Designing a small helical binder against a TnsA endonuclease domain

How does a small protein hold on to a surface that is part oily and part charged? The site we are looking at, on the TnsA endonuclease N-terminal domain-containing protein from Pricia sp., mixes aromatic and aliphatic side chains with acids, bases and amides. A binder has to cover the nonpolar groups without stranding the polar ones away from water. All the structures and binding outcomes here are computed, and none has been measured.

The target sequence is MTNFTHIHRLTKEVGGKTLTFRCIFEYKWAVWCQFRKEQGLIVDWWYEDEDNLLKLETKYFHNKKMYLPDFTIETSAGHYEYEECKGFFPPKDATKIRLAAEQYENPITLIFESLTNCKSQRAQYRRAQRLEPHIKRVIYDAGKTIFYPIRGLFNL

We start from this 89-residue minibinder: MASSANLTPEGRALYREIRRFLEAALRANGVKATEEQKDEFTDQILSRAIEMGLSARVTLLGMAIAFFENPEDVTAERVIAHADRVRRR

Predicted structure:
């Protein structure tokens, strides 16, 4: 059996919500979202909220006219941002995020658990760097800079 | 100015946690800093955390929030303010 992150879904309670995540990385990010809400740093958050399905204008991609951000964040009343968790980051995903950033005013943050400029990751690392001018931010190491500090909050 | 040689074992452990996080956060955000700048920042956070009785866990949570909110403009004051708020909740 090929081991893909989507095969290992997990259902967890986060902030009184029962959610089924595509992978453990997205669960950990949800815990970070809830922590920020509890600290009053954001108003609320949603995981894969279909109400935020973005239609993208393109003449170059068949069957790629839609983008659903992983997380939608209400930063203040009526103001929304998107946060996108990526493990595998191919060119087509970078194109979708760039188009979304160009066509919608909502800021987008792209998150990697650990992405470095090593030989095996160099193409993805450089792709993320090229995306930086188009979005709010790229986080290259959520593992060490976010998940480690909040590790006591995980129910795993 | 606090150095690891002048700290109790608990103080050295806190220094190491703060410094390790700082190294990871600077690297993750492409921020260049000299060893001297990293020492000074670590010392500023350590001194305030000790004065206020903040745990390593709470101090690191304050750092995570501060670097997440604005990695290009992190100060010891903002780190400590976040840590104190986390403790009070």
């Amino acid at each position: 059996m090929t081991n893909f992150t989507h095969i290992h879904r997990l259902t967890k309670e986060v902030g009184g919500k029962t959610l089924t995540f595509r992978c453990i990385f997205e669960y950990k990010w949800a815990v970070w979202c809830q922590f920020r809400k509890e600290q009053g740093l954001i108003v609320d958050w949603w995981y894969e909220d279909e109400d935020n399905l973005l239609k993208l204008e393109t003449k170059y991609f068949h069957n790629k006219k839609m983008y659903l951000p992983d997380f939608t964040i209400e930063t203040s009343a009526g103001h929304y941002e998107y946060e996108e968790c990526k493990g595998f980051f191919p060119p087509k995903d970078a194109t979708k995020i760039r188009l979304a950033a160009e066509q919608y005013e909502n800021p987008i943050t792209l998150i990697f658990e650990s992405l470095t400029n090593c030989k095996s990751q160099r193409a993805q690392y450089r792709r993320a760097q090229r995306l930086e001018p188009h979005i709010k931010r790229v986080i290259y190491d959520a593992g060490k800079t976010i998940f480690y500090p909040i590790r006591g909050l995980f129910n795993l | 100015m606090a150095s690891s040689a002048n700290l109790t074992p608990e103080g050295r452990a806190l220094y190491r946690e703060i410094r390790r996080f700082l190294e990871a956060a600077l690297r993750a955000n492409g921020v260049k800093a000299t060893e001297e700048q990293k020492d000074e920042f670590t010392d500023q956070i350590l001194s305030r955390a000790i004065e206020m009785g903040l745990s390593a866990r709470v101090t690191l949570l304050g750092m995570a929030i501060a670097f997440f909110e604005n990695p290009e403009d992190v100060t010891a004051e903002r780190v400590i303010a976040h840590a104190d708020r986390v403790r009070r909740r």

In the starting model, the binder's fourth helix lays L61, I65 and F68 across the target's nonpolar residues, with its second helix and its C-terminal end also making contact. A script chooses the mutations, always in the binder, and each design is compared with the current lead, the best design so far.

We begin with F21->L and R89->N. F21, in helix 2, rests against the target's T145 and P149, while R89, the binder's last residue, hydrogen-bonds to the backbone of target E38 and leans on Q39. The design ranks about level with the start, which remains the lead. Leucine keeps both of the ring's partners, and asparagine hydrogen-bonds to Q39, so each substitute seems to do a comparable job.

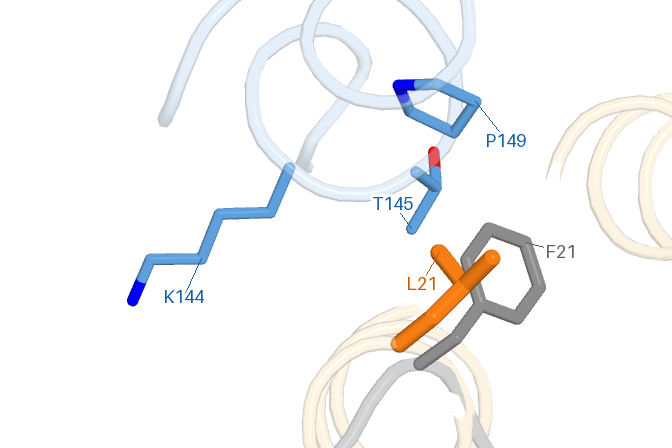
F21->L beside target K144, T145 and P149, with the old side chain in gray, the new one in orange and target residues in blue. Throughout, dashed lines are the polar contacts of just the one model drawn; some don't hold up in repeat predictions, and the text doesn't count them.

Next, N29->Q comes with R89->H. N29, in helix 2, hydrogen-bonds to the target's R137, and R89 has its bond to E38. There is no clear predicted gain or loss. Glutamine finds no lasting partner, and histidine only lies against Q39, which suggests that neither original hydrogen bond is essential.

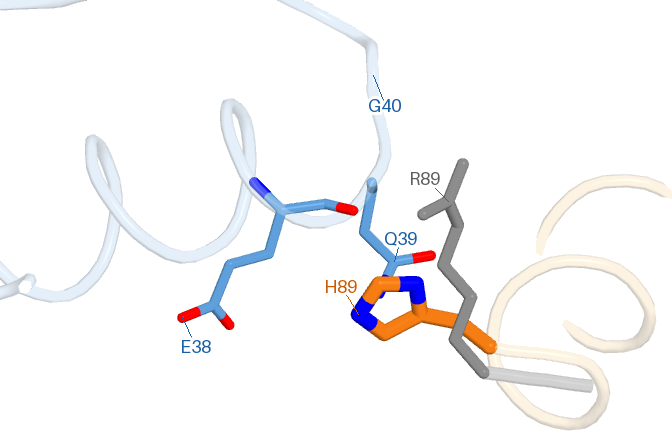
R89->H with target E38, Q39 and G40.

Now take V86->L alone. This valine, in helix 5, sits against the target's F35. The result is a large predicted loss. Leucine touches both F35 and Q39, but the binder's L61 loses its own contact with F35. The longer side chain probably disturbs the fit of its neighbors around that ring.

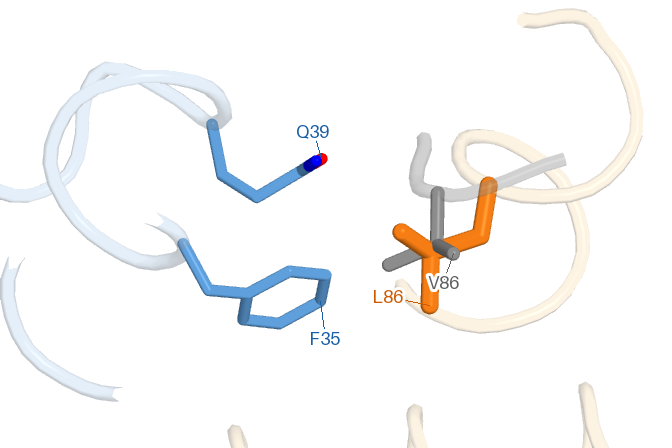
V86->L with target F35 and Q39.

The next design pairs N6->G with A24->D. N6, in helix 1, has no regular contact with the target, and A24, in helix 2, touches the target's K144. The pair is expected to enhance affinity, and this becomes the current lead, with both mutations carried forward. G6 stays off the target, while D24 lies against K144. A carboxylate could suit that lysine, especially with the binder's positive R27 close by, but no salt bridge is evident and we cannot divide the credit between the mutations.

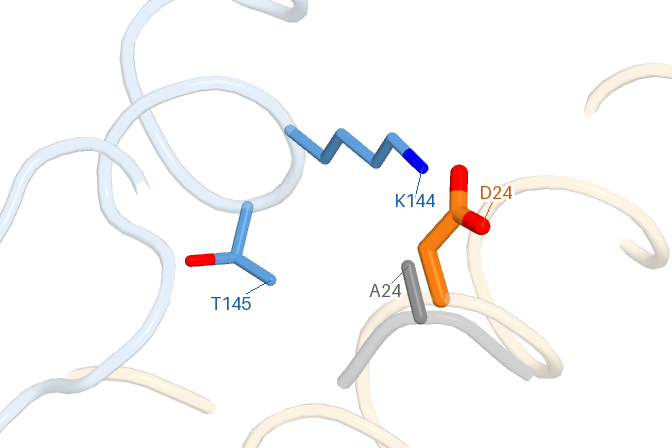
A24->D with target K144 and T145.

From there we try E69->K and R89->E. E69, in helix 4, only grazes the target's L41 and R137, and R89 bonds to the E38 backbone. The modelled interface deteriorates. K69 settles against L41, E89 hydrogen-bonds to Q39, and the binder's V86 loses F35. The reversals bring lysine near the target's R137 and glutamate near its E38, so repulsion at either place is plausible.

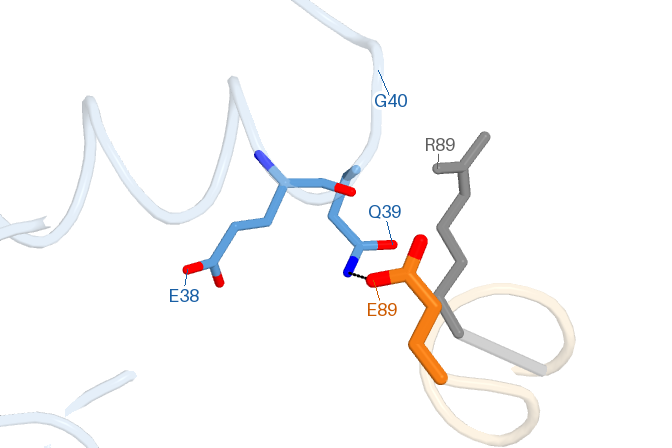
R89->E with target E38, Q39 and G40.

What about R89->N by itself, replacing the arginine that reaches target E38 and Q39? The ranking hardly moves, and the lead is unchanged. Asparagine gives up the E38 bond and makes one to Q39, apparently an even trade.

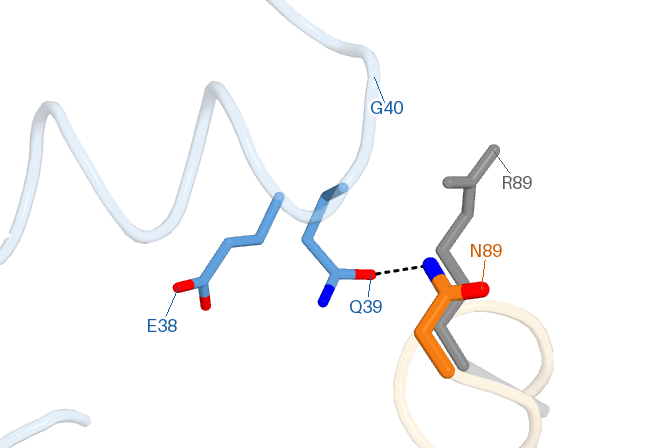
R89->N with target E38, Q39 and G40.

Here we combine F21->M, at the ring touching target T145 and P149, with R89->Y, at the arginine beside E38 and Q39. This is computed to be unfavorable. Methionine retains both partners, and tyrosine contacts F35 and E38, hydrogen-bonding to the latter. A flexible methionine may fit less firmly, or tyrosine may crowd F35, but the contacts do not settle it.

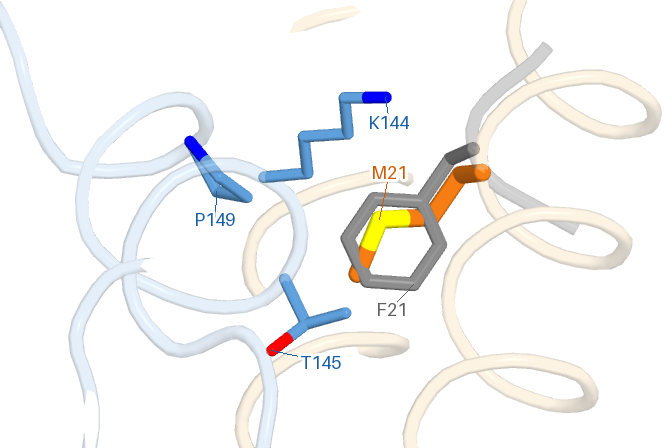
F21->M with target K144, T145 and P149.

We move to helix 4 for L60->E, where leucine lies against the target's Y148. The design ranks lower than the lead. Glutamate touches Y148 and P149 and even forms a salt bridge with the target's R151, while the binder's V86 slips off F35. The ion pair probably fails to repay the cost of drawing a charge out of water and against nonpolar rings.

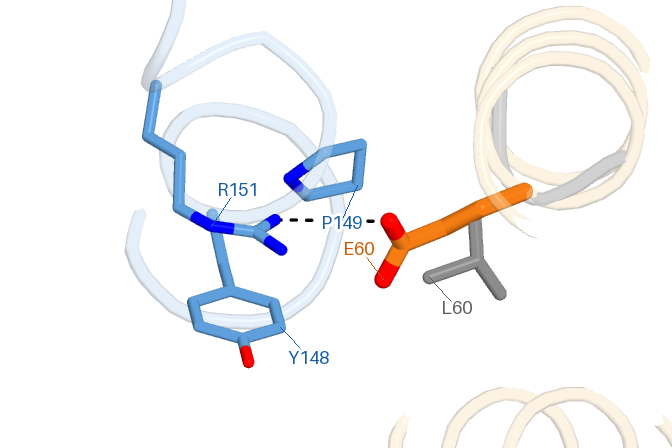
L60->E with target Y148, P149 and R151.

With F21->R, we replace the ring covering target T145 and P149 with a long, charged side chain. Affinity is expected to fall sharply. Arginine leaves both partners and touches the target's Y148 instead. Leucine and methionine both stayed on the original patch, so we can infer that it wants nonpolar cover.

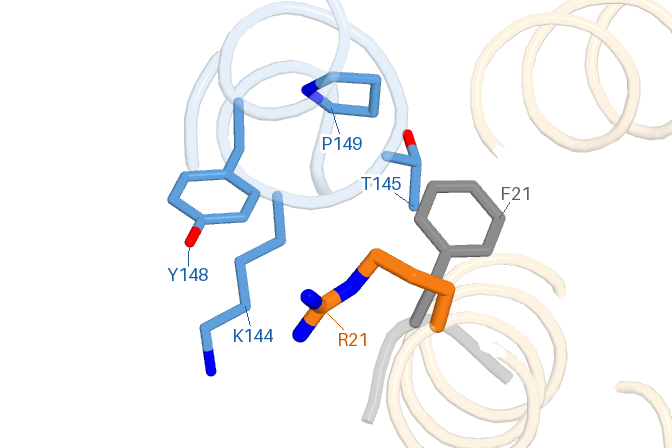
F21->R with target K144, T145, Y148 and P149.

Consider A25->Q together with V86->A. A25, in helix 2, just brushes the target's T145, and V86 contacts F35. We get a predicted loss. Glutamine lies against T145 and hydrogen-bonds to its backbone, while A86 makes a backbone bond to Q39 but no longer reaches F35. The binder's A64 and I65 also lose target P149 and L41, respectively. The new bonds seem a poor exchange for that packing, though either mutation could be responsible.

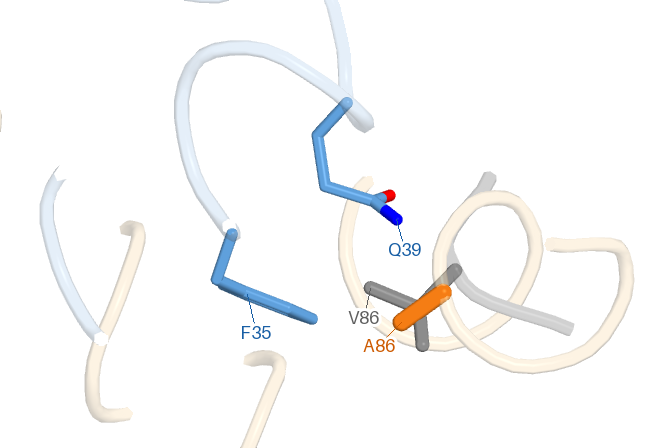
V86->A with target F35 and Q39.

Then comes V86->L with R89->K, changing the valine on target F35 and the arginine on E38 and Q39. The combination is computed to be unfavorable. Lysine keeps the E38 backbone bond, leucine touches F35 and Q39, and the binder's A28 picks up target D141. As with V86->L alone, the binder's L61 loses F35, which again points toward the leucine.

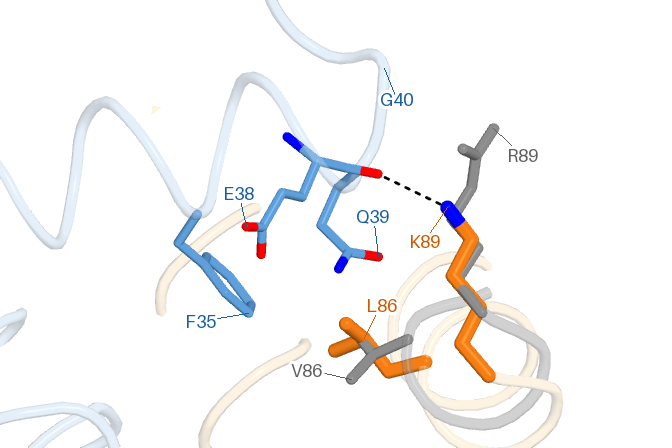
V86->L and R89->K with target F35, E38, Q39 and G40.

L60->Y puts an aromatic ring where leucine meets the target's Y148. The modelled interface deteriorates severely. Tyrosine still touches Y148, so the contacts do not explain the drop. Taken with the glutamate result, it suggests that this position prefers a moderately sized, wholly nonpolar side chain.

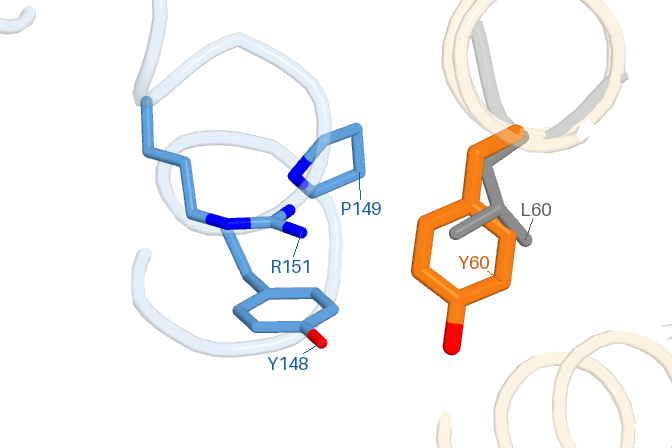
L60->Y with target Y148, P149 and R151.

Further along helix 4 are F67->Y and F68->M. Both phenylalanines hydrogen-bond through their backbones to the target's R137, and the F68 ring nestles among target W29, W32, R36, I139 and I146. This design ranks far lower. Y67 touches T145 but loses its R137 bond. M68 keeps its bond, along with W29, W32 and I139, but lets go of R36 and I146. Elsewhere the binder's F21 loses P149, while its A64 gains W32 and its E69 a backbone bond to R137. An underfilled pocket is a likely cause, although the tyrosine may contribute.

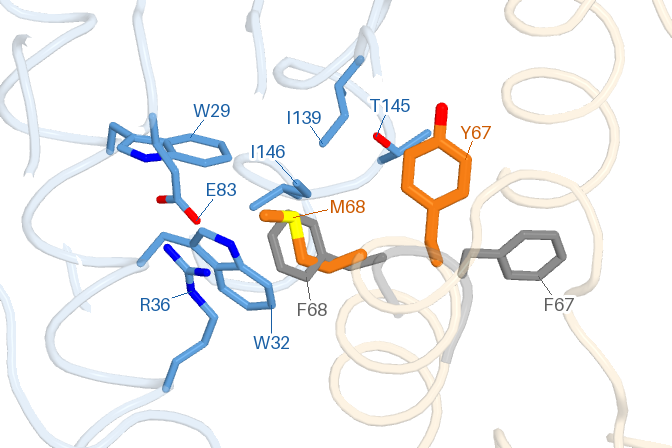
F68->M and F67->Y with target W29, W32, R36, E83, I139, T145 and I146.

We turn to helix 1 for L7->S, at a leucine with no persistent target contact. This brings a predicted gain, and the design becomes the current lead, adding S7 to G6 and D24. Serine does not contact the target either. Any benefit is presumably indirect, perhaps through the conformation of the binder's N-terminal end.

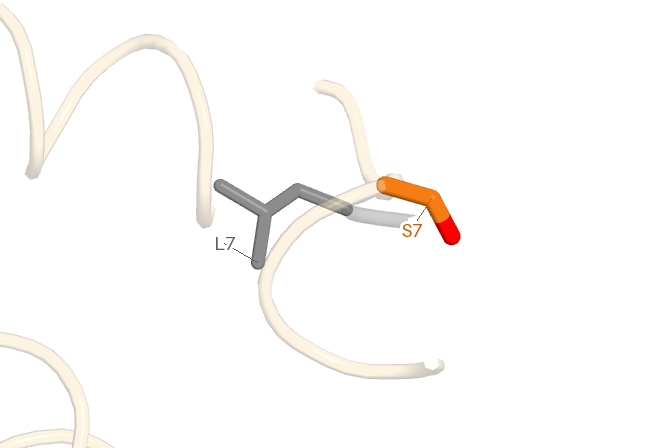
L7->S, with no target residue near enough to be drawn.

On this background we test S47->A and R89->N. S47, in helix 3, is off the interface, and R89 meets target E38 and Q39. The pair is computed to be about neutral and is not kept. A47 stays clear of the target, N89 bonds to Q39, and the binder's N29 recovers its bond to R137. These polar adjustments seem to matter little.

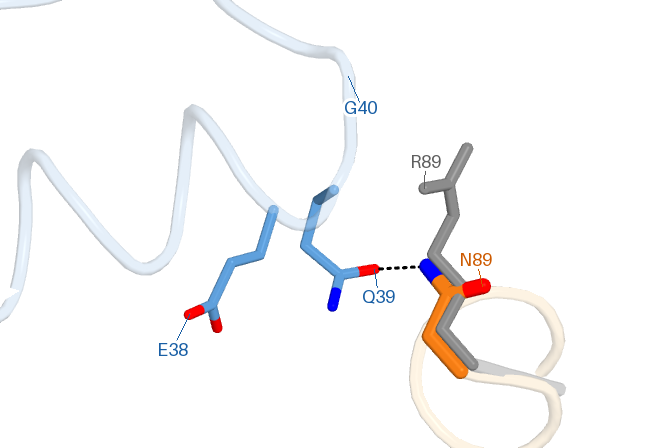
R89->N, made alongside S47->A, with target E38, Q39 and G40.

R89->N now appears alone on the same lead, again removing the arginine at target E38 and Q39. Expected affinity is essentially unchanged. Asparagine bonds to Q39 as before, apparently making up for the lost link to E38.

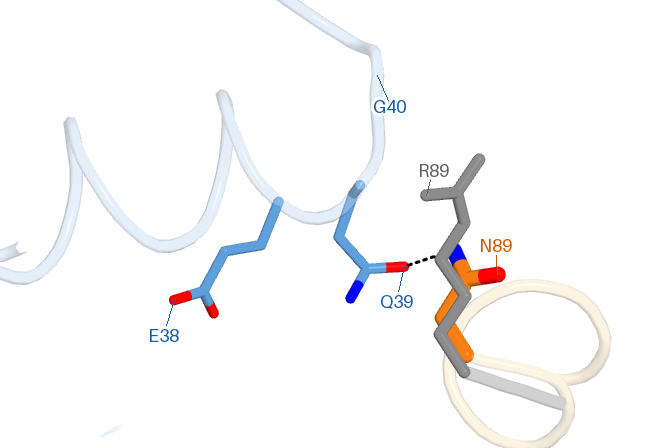
R89->N on the S7 background, with target E38, Q39 and G40.

A25->S adds a hydroxyl to the alanine that skims the target's T145. The design ranks about the same, and the lead stays. Serine makes equally faint contact, probably because it is too short to engage the threonine.

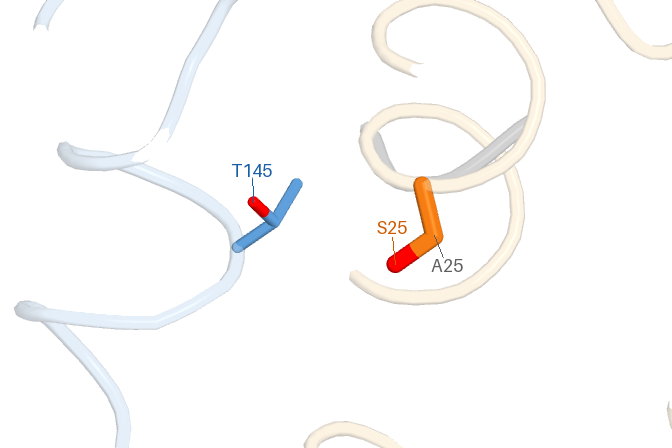
A25->S with target T145.

We also see A25->S and R89->N together, at the alanine near target T145 and the arginine on E38 and Q39. The modelled interface holds steady, and neither mutation is kept. Serine still only skims T145 and asparagine bonds to Q39, much as each does separately.

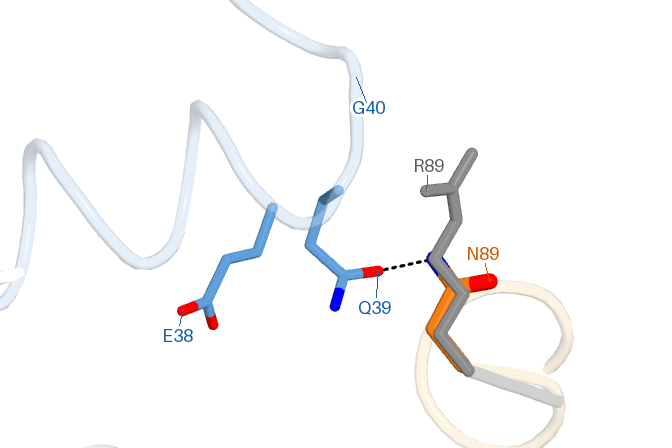
R89->N, made alongside A25->S, with target E38, Q39 and G40.

The best design overall therefore carries N6->G, L7->S and A24->D. It ranks higher than the start, and its interface is predicted with confidence.

Its sequence is MASSAGSTPEGRALYREIRRFLEDALRANGVKATEEQKDEFTDQILSRAIEMGLSARVTLLGMAIAFFENPEDVTAERVIAHADRVRRR

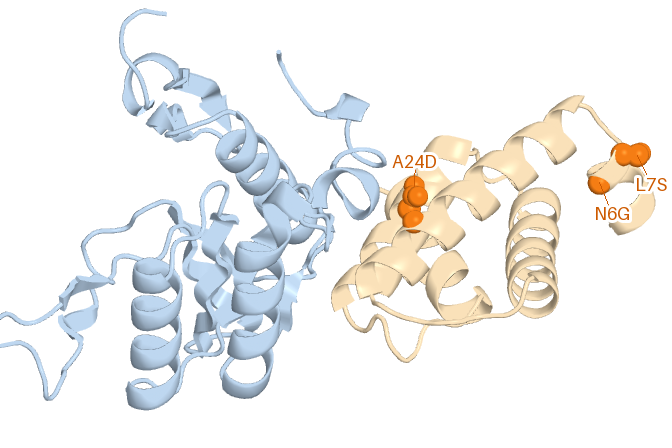
The whole final complex, with the target in pale blue, the binder in pale orange and the side chains that differ from the start as orange spheres.

So what does this target want? The predictions favor a nonpolar center built on the binder's helix 4, with phenylalanine at 68 in the pocket by target W29 and W32, and backbone bonds from 67 and 68 to R137. The binder's L61, A64 and I65 cover the surface around target F35, L41 and P149, though they are never varied here. Around that center, the models prefer leucine at binder position 60 against Y148, a compact valine at 86 against F35, and phenylalanine or leucine at 21 over T145 and P149.

At the edges, the predictions favor aspartate at binder position 24 near the target's K144, with the caveat that it arrives together with G6, and serine at 7 for reasons the contacts do not reveal. Position 89 accepts arginine or asparagine, and 25 accepts alanine or serine. The changes to avoid, by these models, are arginine at 21, glutamate or tyrosine at 60, leucine at 86 and the joint replacement of F67 and F68 by tyrosine and methionine. On this surface, a new hydrogen bond or salt bridge is not predicted to make up for disturbed nonpolar packing.